# Fitting an antibody to a cupredoxin-like domain

An aspartate in an acidic loop stands out at this site, surrounded by light-chain residues of the starting antibody Fv. The heavy chain faces a histidine-rich loop nearby. The target is an EfeO-type cupredoxin-like domain-containing protein from unclassified Elusimicrobiota.

Target: MNKLWVFFAVLLTVNLANAADMEFTVVAIESEGAKFWIPGSLIVKKGSKVKINRVNAIKSEPNTHGYAIDEFGIKQVIARGEPKAVTFTADKTGLFAIYCHQHPKHIGGQLLVIDK

Starting design: VH: DVQLQESGPSLVKPSQTLSLTCSVTGDSITRNSWSWIRKFPGNRLEYMGYVLTDGDAEYNPSLKSRISITRDTSKNQYYLDLNSVTTEDTATYYCANLELDYWGQGTLVTVSA VL: DIVLTQSPATLSVTPGNSVSLSCRASQSVAKQLHWYQQKSHESPRLLIKFIDKLESGIPSRFSGSGSGTDFTLSINSVETEDFGMYFCQQDRGNLYTFGGGTKLEIK

Computed backbone of the complex, before any changes:
């Protein structure tokens, strides 16, 4: 008996010409024992007001996953079924780690801020 | 509204184990990681370590040989055990969440013969 | 370990005057610098997260500034309720350290 797994890719819509607002949704998932945020990489323009919606869809325990970007003062715990948003201004260029502060060994991601 | 309260002995003899309990109300302890901090006479704060959401723990290296942090999810409590105490372990002990925005009231533990 | 050095150790002030408390980190803590107040017989109280974000319920006479390794807590027009200990704390990369504290006392 074969179950067909339909993977819904969450496509992030980036406003390419808009320096005012950029909005992302990232989802915490578990695959092959690893817990991580997807998409793991975000790209924004310097000066953008950025909103990141965090949704935890991890089914196993523990039912929380951390979301931290030290360079922009972001560090929050996201529980399954309790989404949280964060807004910040991307006021410096560079490549910045996105990580789980509750389990630093989990697969991390990155935020790239480019200077056009 | 998350609340934390420390409990345990206020006096411990040298060479014994200091054992403290943190009781958490207003949230399940499985939803965060939880810290122990102490304040020495003279107002120095030391971060001691934390228990992770899966029950593993991370410790300040200066304490690693004598500290244990554990939890009981059925009681919504987590624990500090500090072995082989000396008078230099006299301090006010605090429990807190990992992000340090919720703190217990603190409990003074004196280590004296 | 990241060492946080607070200065001065003690600061005496007449109520109504303004003060600045310094916290210096041995290496960059990015934005992961927070300020706490602790009055006698109380638990530490979070004042400011992430250098300059004032916590809900904290009076606007408190403000934070700085970047990287050099940080300041400012109290504009000190009130009698402000006397006590002030600590900076950093959590960059989930590594937790506190400054040695500044005691704010009445002159």

All structures and binding effects here are model predictions, and experiments might disagree. Numbering is sequential along each chain. Antibody residues are marked heavy or light; unmarked ones, like that aspartate, D70, are the target's. Each step mutates the working design, the best so far.

## 1. Heavy E99P + light G93Y

Problem: Heavy E99 in CDR-H3 hydrogen-bonds to H101, and the backbone of light G93 in CDR-L3 to D70. What do proline and tyrosine do here?

Solution: Predicted affinity decreases sharply, and no reliable pose emerges. Proline cannot supply glutamate's hydrogen bond, though either mutation could be responsible.

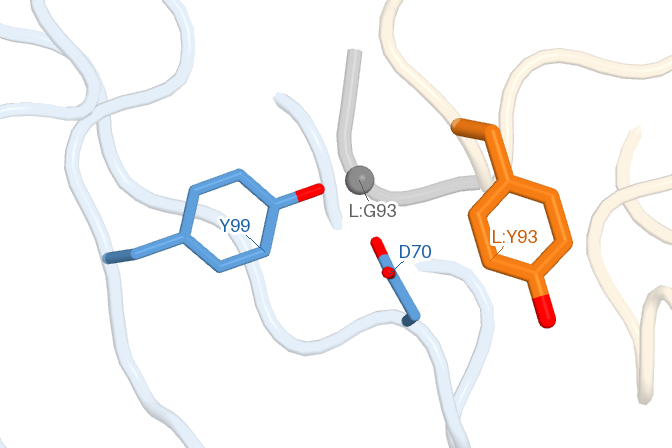
Light G93Y laid onto the earlier pose near D70 and Y99, with the old side chain gray, the new orange and target residues blue. Only one of the repeated predictions is pictured each time, with dashes for its possible hydrogen bonds; the text goes by what most predictions agree on, which may be fewer bonds.

## 2. Heavy L52F

Problem: Heavy L52 in CDR-H2 only grazes Q102. Does an aromatic ring help?

Solution: The prediction hardly moves. The ring lies against Q102, H103 and P104, but that packing alone seems insufficient. Leucine stays.

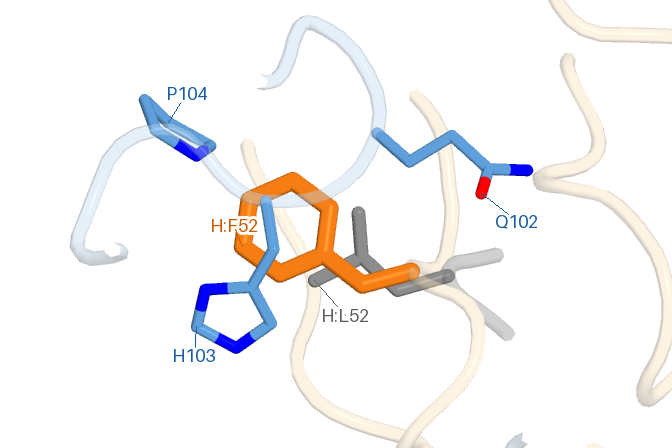
Heavy L52F with Q102, H103 and P104.

## 3. Heavy L98P + light N94I

Problem: Heavy L98 rests on H101 and Q102, while light N94 hydrogen-bonds to the H101 backbone. How do proline and isoleucine compare?

Solution: They come out far behind in the prediction, without a trustworthy pose. Proline may distort CDR-H3, and isoleucine lacks a hydrogen-bonding side chain.

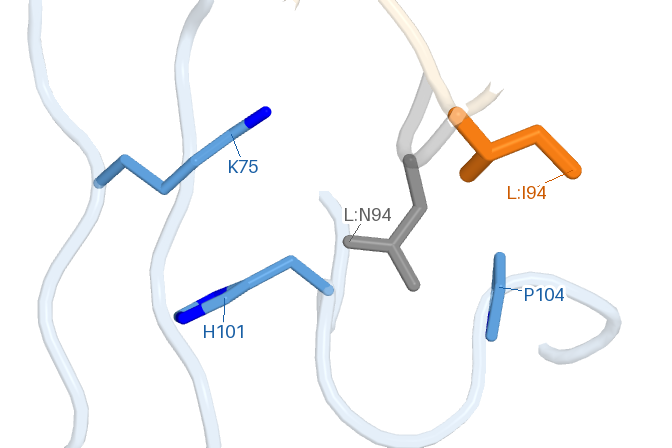
Light N94I with K75, H101 and P104.

## 4. Light F50N + G93F

Problem: Light F50 in CDR-L2 lies against G73, and light G93 bonds to D70. What if one position loses a ring and the other gains one?

Solution: The calculation is about even, so neither is kept. Light N50 still meets G73, and light F93 retains the backbone bond while reaching Y99. Light Q32 loses its bond to D70, perhaps offsetting that packing.

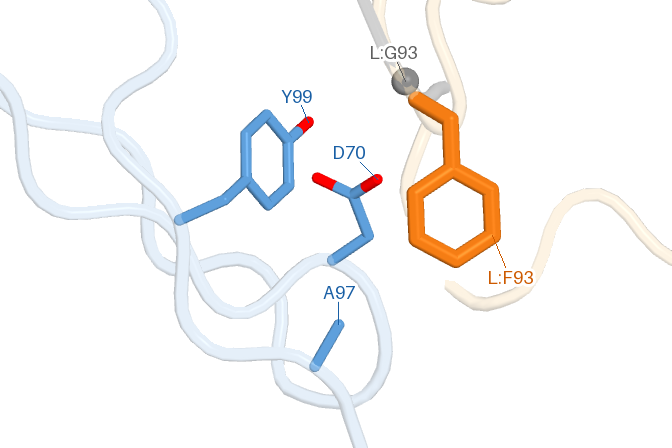
Light G93F with D70, A97 and Y99.

## 5. Heavy L98I + light N94L

Problem: Heavy L98 and light N94 both touch H101. What happens with a leucine isomer at the first and leucine at the second?

Solution: The predicted loss is large, and the pose uncertain. As in step 3, the asparagine's hydrogen bond is a plausible casualty, but heavy L98 changes both times too.

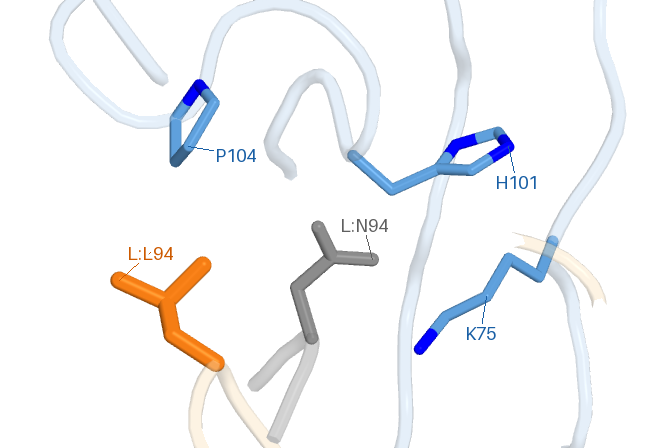
Light N94L with K75, H101 and P104.

## 6. Heavy N32S + light F50W

Problem: Heavy N32 in CDR-H1 hydrogen-bonds to Q102, and light F50 covers G73. What follows from shrinking one and enlarging the other?

Solution: The calculation strongly disfavors the pair and finds no dependable pose. Serine may fall short, or tryptophan may crowd the surface.

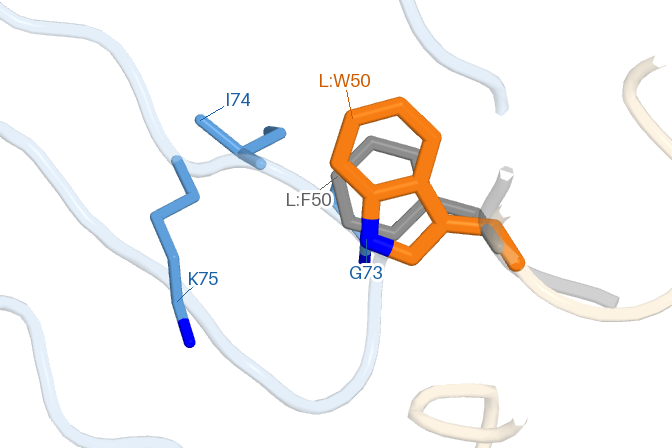
Light F50W with G73, I74 and K75.

## 7. Heavy S33A + L52Y

Problem: Heavy S33 and heavy L52 each brush Q102. How do alanine and tyrosine fare?

Solution: Predicted affinity increases, and both enter the working design. Tyrosine covers Q102, H103 and P104, alanine remains peripheral, and heavy D54 gains a hydrogen bond to H103. Phenylalanine packed similarly without benefit, so the hydroxyl, the alanine or both may matter.

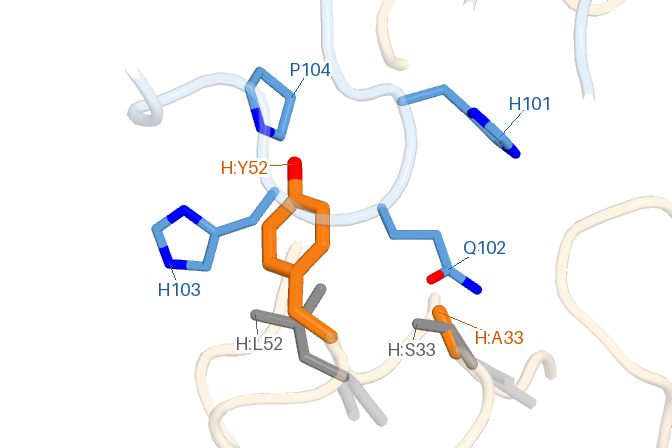
Heavy L52Y + S33A with H101, Q102, H103 and P104.

## 8. Heavy N32H

Problem: Can histidine stand in for heavy N32, which hydrogen-bonds to Q102?

Solution: Predicted affinity is essentially unchanged. Histidine merely skims T64 and Q102, suggesting that the bond is dispensable. Asparagine stays.

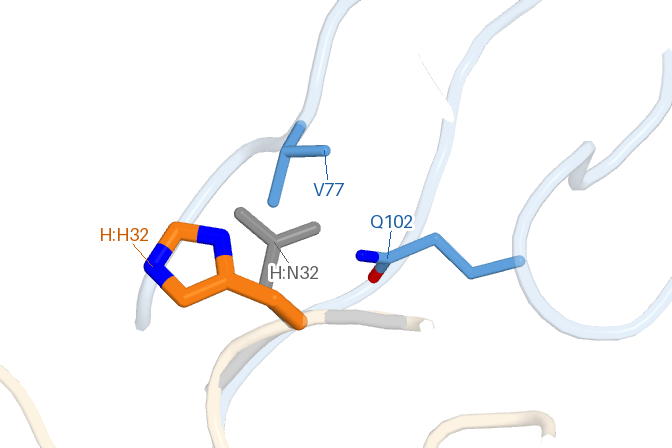
Heavy N32H with V77 and Q102.

## 9. Light F50Y + G93N

Problem: Light F50 now touches G73 and K75, while light G93 has no lasting contact. What do more polar replacements bring?

Solution: The variant scores below the working design. Light N93 bonds to D70 through its backbone, but tyrosine loses K75 and light R92 loses its D70 salt bridge. Those losses may outweigh the new contacts.

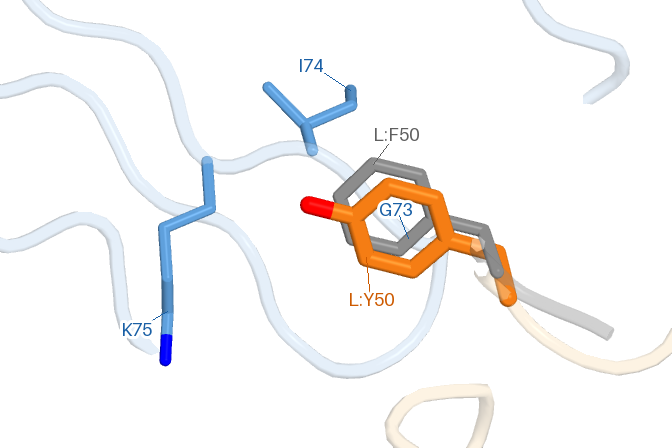
Light F50Y with G73, I74 and K75.

## 10. Heavy T30M + light R92I

Problem: Heavy T30 grazes E61, P62 and T64; light R92 forms salt bridges with D70 and E71. How do hydrophobic replacements compare?

Solution: They bring a predicted loss. Methionine settles against E61, but isoleucine scarcely reaches D70. Leaving the acidic pair without its positive partner is a likely cost.

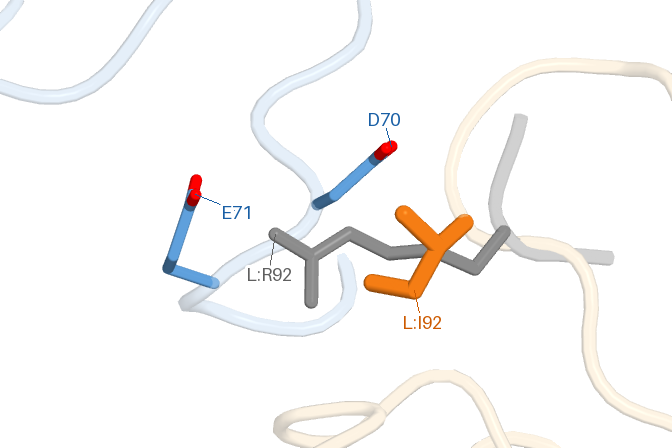
Light R92I with D70 and E71.

## 11. Heavy Y52L + light R92Y

Problem: Heavy Y52 covers Q102 through P104, and light R92 pairs with D70 and E71. What if leucine returns and tyrosine replaces arginine?

Solution: Predicted affinity decreases steeply, leaving no credible pose. A packing ring and a positive charge disappear together, so their effects cannot be separated.

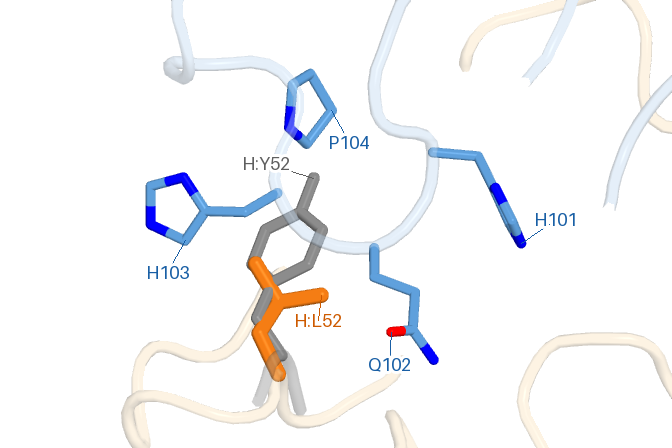
Heavy Y52L laid onto the earlier pose near H101, Q102, H103 and P104.

## 12. Light Q32M

Problem: Light Q32 in CDR-L1 touches and hydrogen-bonds to D70. What does methionine offer instead?

Solution: It comes out ahead in the prediction and joins the working design. Methionine lies across D70, G73 and K75. Broader packing by its flexible chain apparently outweighs the lost hydrogen bond.

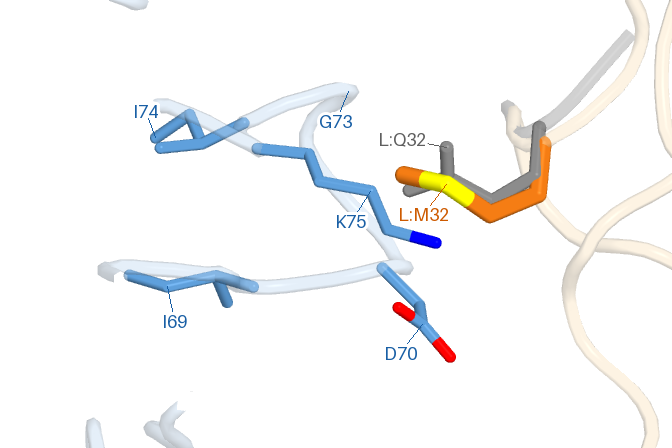
Light Q32M with I69, D70, G73, I74 and K75.

## 13. Light M32L

Problem: Light M32 spans D70, G73 and K75. Is leucine interchangeable with it?

Solution: The calculation disfavors leucine. It touches only D70, and light K31 loses its backbone bond to that residue. Reach and shape seem to matter beyond hydrophobicity.

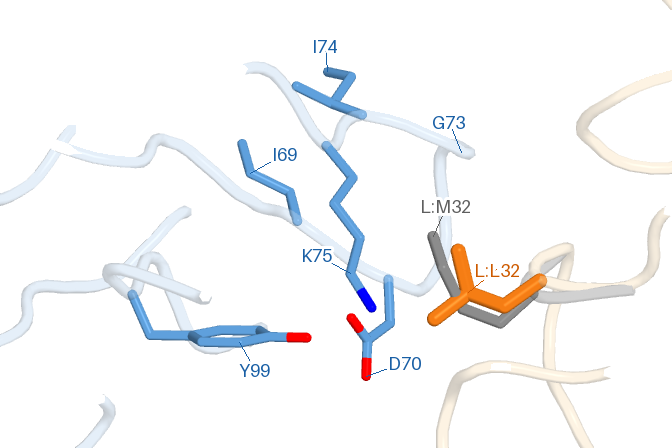
Light M32L with I69, D70, G73, I74, K75 and Y99.

## 14. Heavy A33T + D54R

Problem: Heavy A33 skims Q102, and heavy D54 hydrogen-bonds to H103. What do added bulk and a reversed charge do?

Solution: The pair scores far below the working design. Threonine adds no real contact. Arginine finds E30 and P62 but leaves H103 and approaches positive K35, probably a poor exchange, though threonine may contribute.

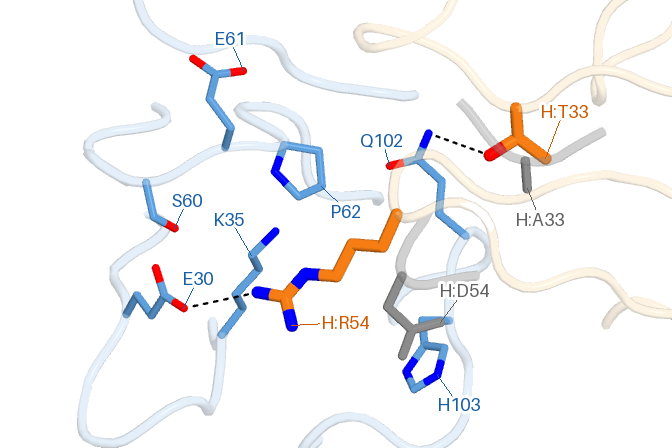
Heavy D54R + A33T with E30, K35, S60, E61, P62, Q102 and H103.

## 15. Light R92Y + G93R

Problem: Light R92 pairs with D70 and E71, while light G93 makes no consistent contact. What if the arginine moves one place along, with tyrosine behind it?

Solution: The result is a predicted gain, and both are kept. Light R93 takes over the salt bridges and bonds to D70 through its backbone. Light Y92 rests on D70 and hydrogen-bonds to E71. Unlike in step 11, the charge survives, which may let tyrosine contribute.

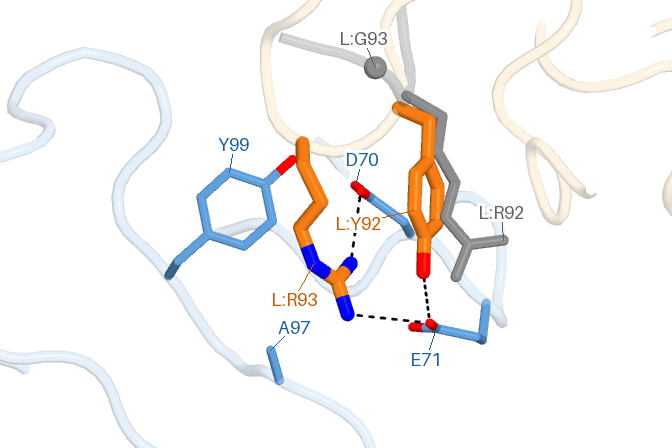
Light R92Y + G93R with D70, E71, A97 and Y99.

## 16. Heavy A33I

Problem: Heavy A33 hardly reaches Q102. What does a larger hydrophobic side chain do?

Solution: It comes out behind in the prediction. Isoleucine meets Q102, but heavy T53 loses Q102, heavy L98 loses H101, and heavy R31 loses its bond to T64. The bulk probably displaces its neighbors.

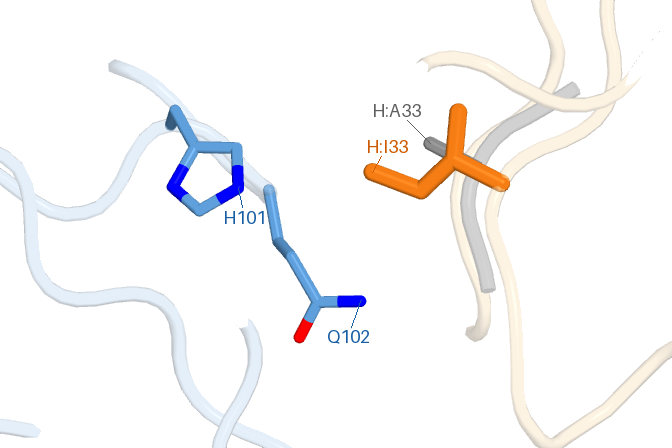
Heavy A33I with H101 and Q102.

## 17. Heavy D56W + light R93A

Problem: Heavy D56 forms a salt bridge with K105, and light R93 with D70 and E71. How do uncharged replacements fare?

Solution: A large predicted loss follows. Tryptophan only brushes K105, alanine holds no stable contact, and light Y92 loses its bond to E71. Charge pairing likely matters, though each site's share is unknown.

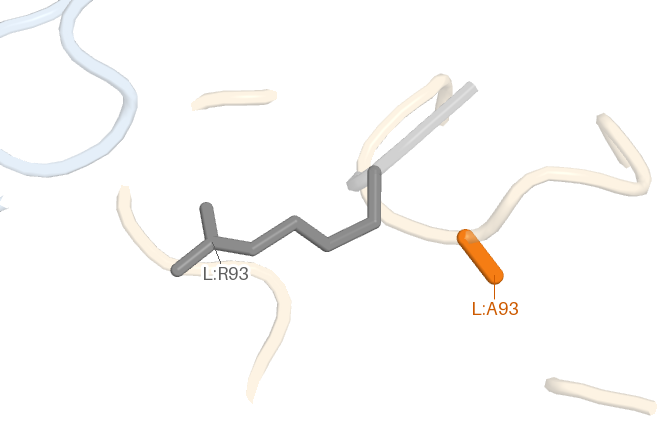
Light R93A, with the old binder laid onto the new pose and no target residue close enough to draw.

## What the target wants

The best design comes from step 15 and carries heavy S33A + L52Y and light Q32M + R92Y + G93R. It scores far above the start, with a confidently modelled interface.

Final design: VH: DVQLQESGPSLVKPSQTLSLTCSVTGDSITRNAWSWIRKFPGNRLEYMGYVYTDGDAEYNPSLKSRISITRDTSKNQYYLDLNSVTTEDTATYYCANLELDYWGQGTLVTVSA VL: DIVLTQSPATLSVTPGNSVSLSCRASQSVAKMLHWYQQKSHESPRLLIKFIDKLESGIPSRFSGSGSGTDFTLSINSVETEDFGMYFCQQDYRNLYTFGGGTKLEIK

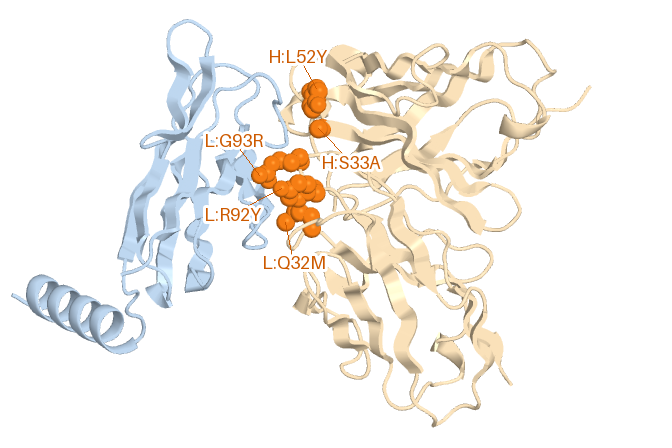
The final complex, target pale blue and binder pale orange, with changed side chains as orange spheres.

At D70 and E71, the predictions favor a positive CDR-L3 side chain, best seen as light R93 beside Y92. Across G73 and K75, they favor long, flexible light M32, alongside light F50 and acidic light D91, which is never varied.

At the histidine-rich loop, they favor heavy Y52 paired with small heavy A33. Heavy L98, heavy E99 and light N94 hold H101, heavy T53 bonds to Q102 and H103, and heavy D56 pairs with K105. Heavy R31 pairs with E82.

The calculations argue against leucine at light 32 and bulk at heavy 33. On evidence from paired mutations only, they also discourage removing the CDR-L3 arginine, replacing the CDR-H2 aspartates, putting proline in CDR-H3, or making light 94 hydrophobic.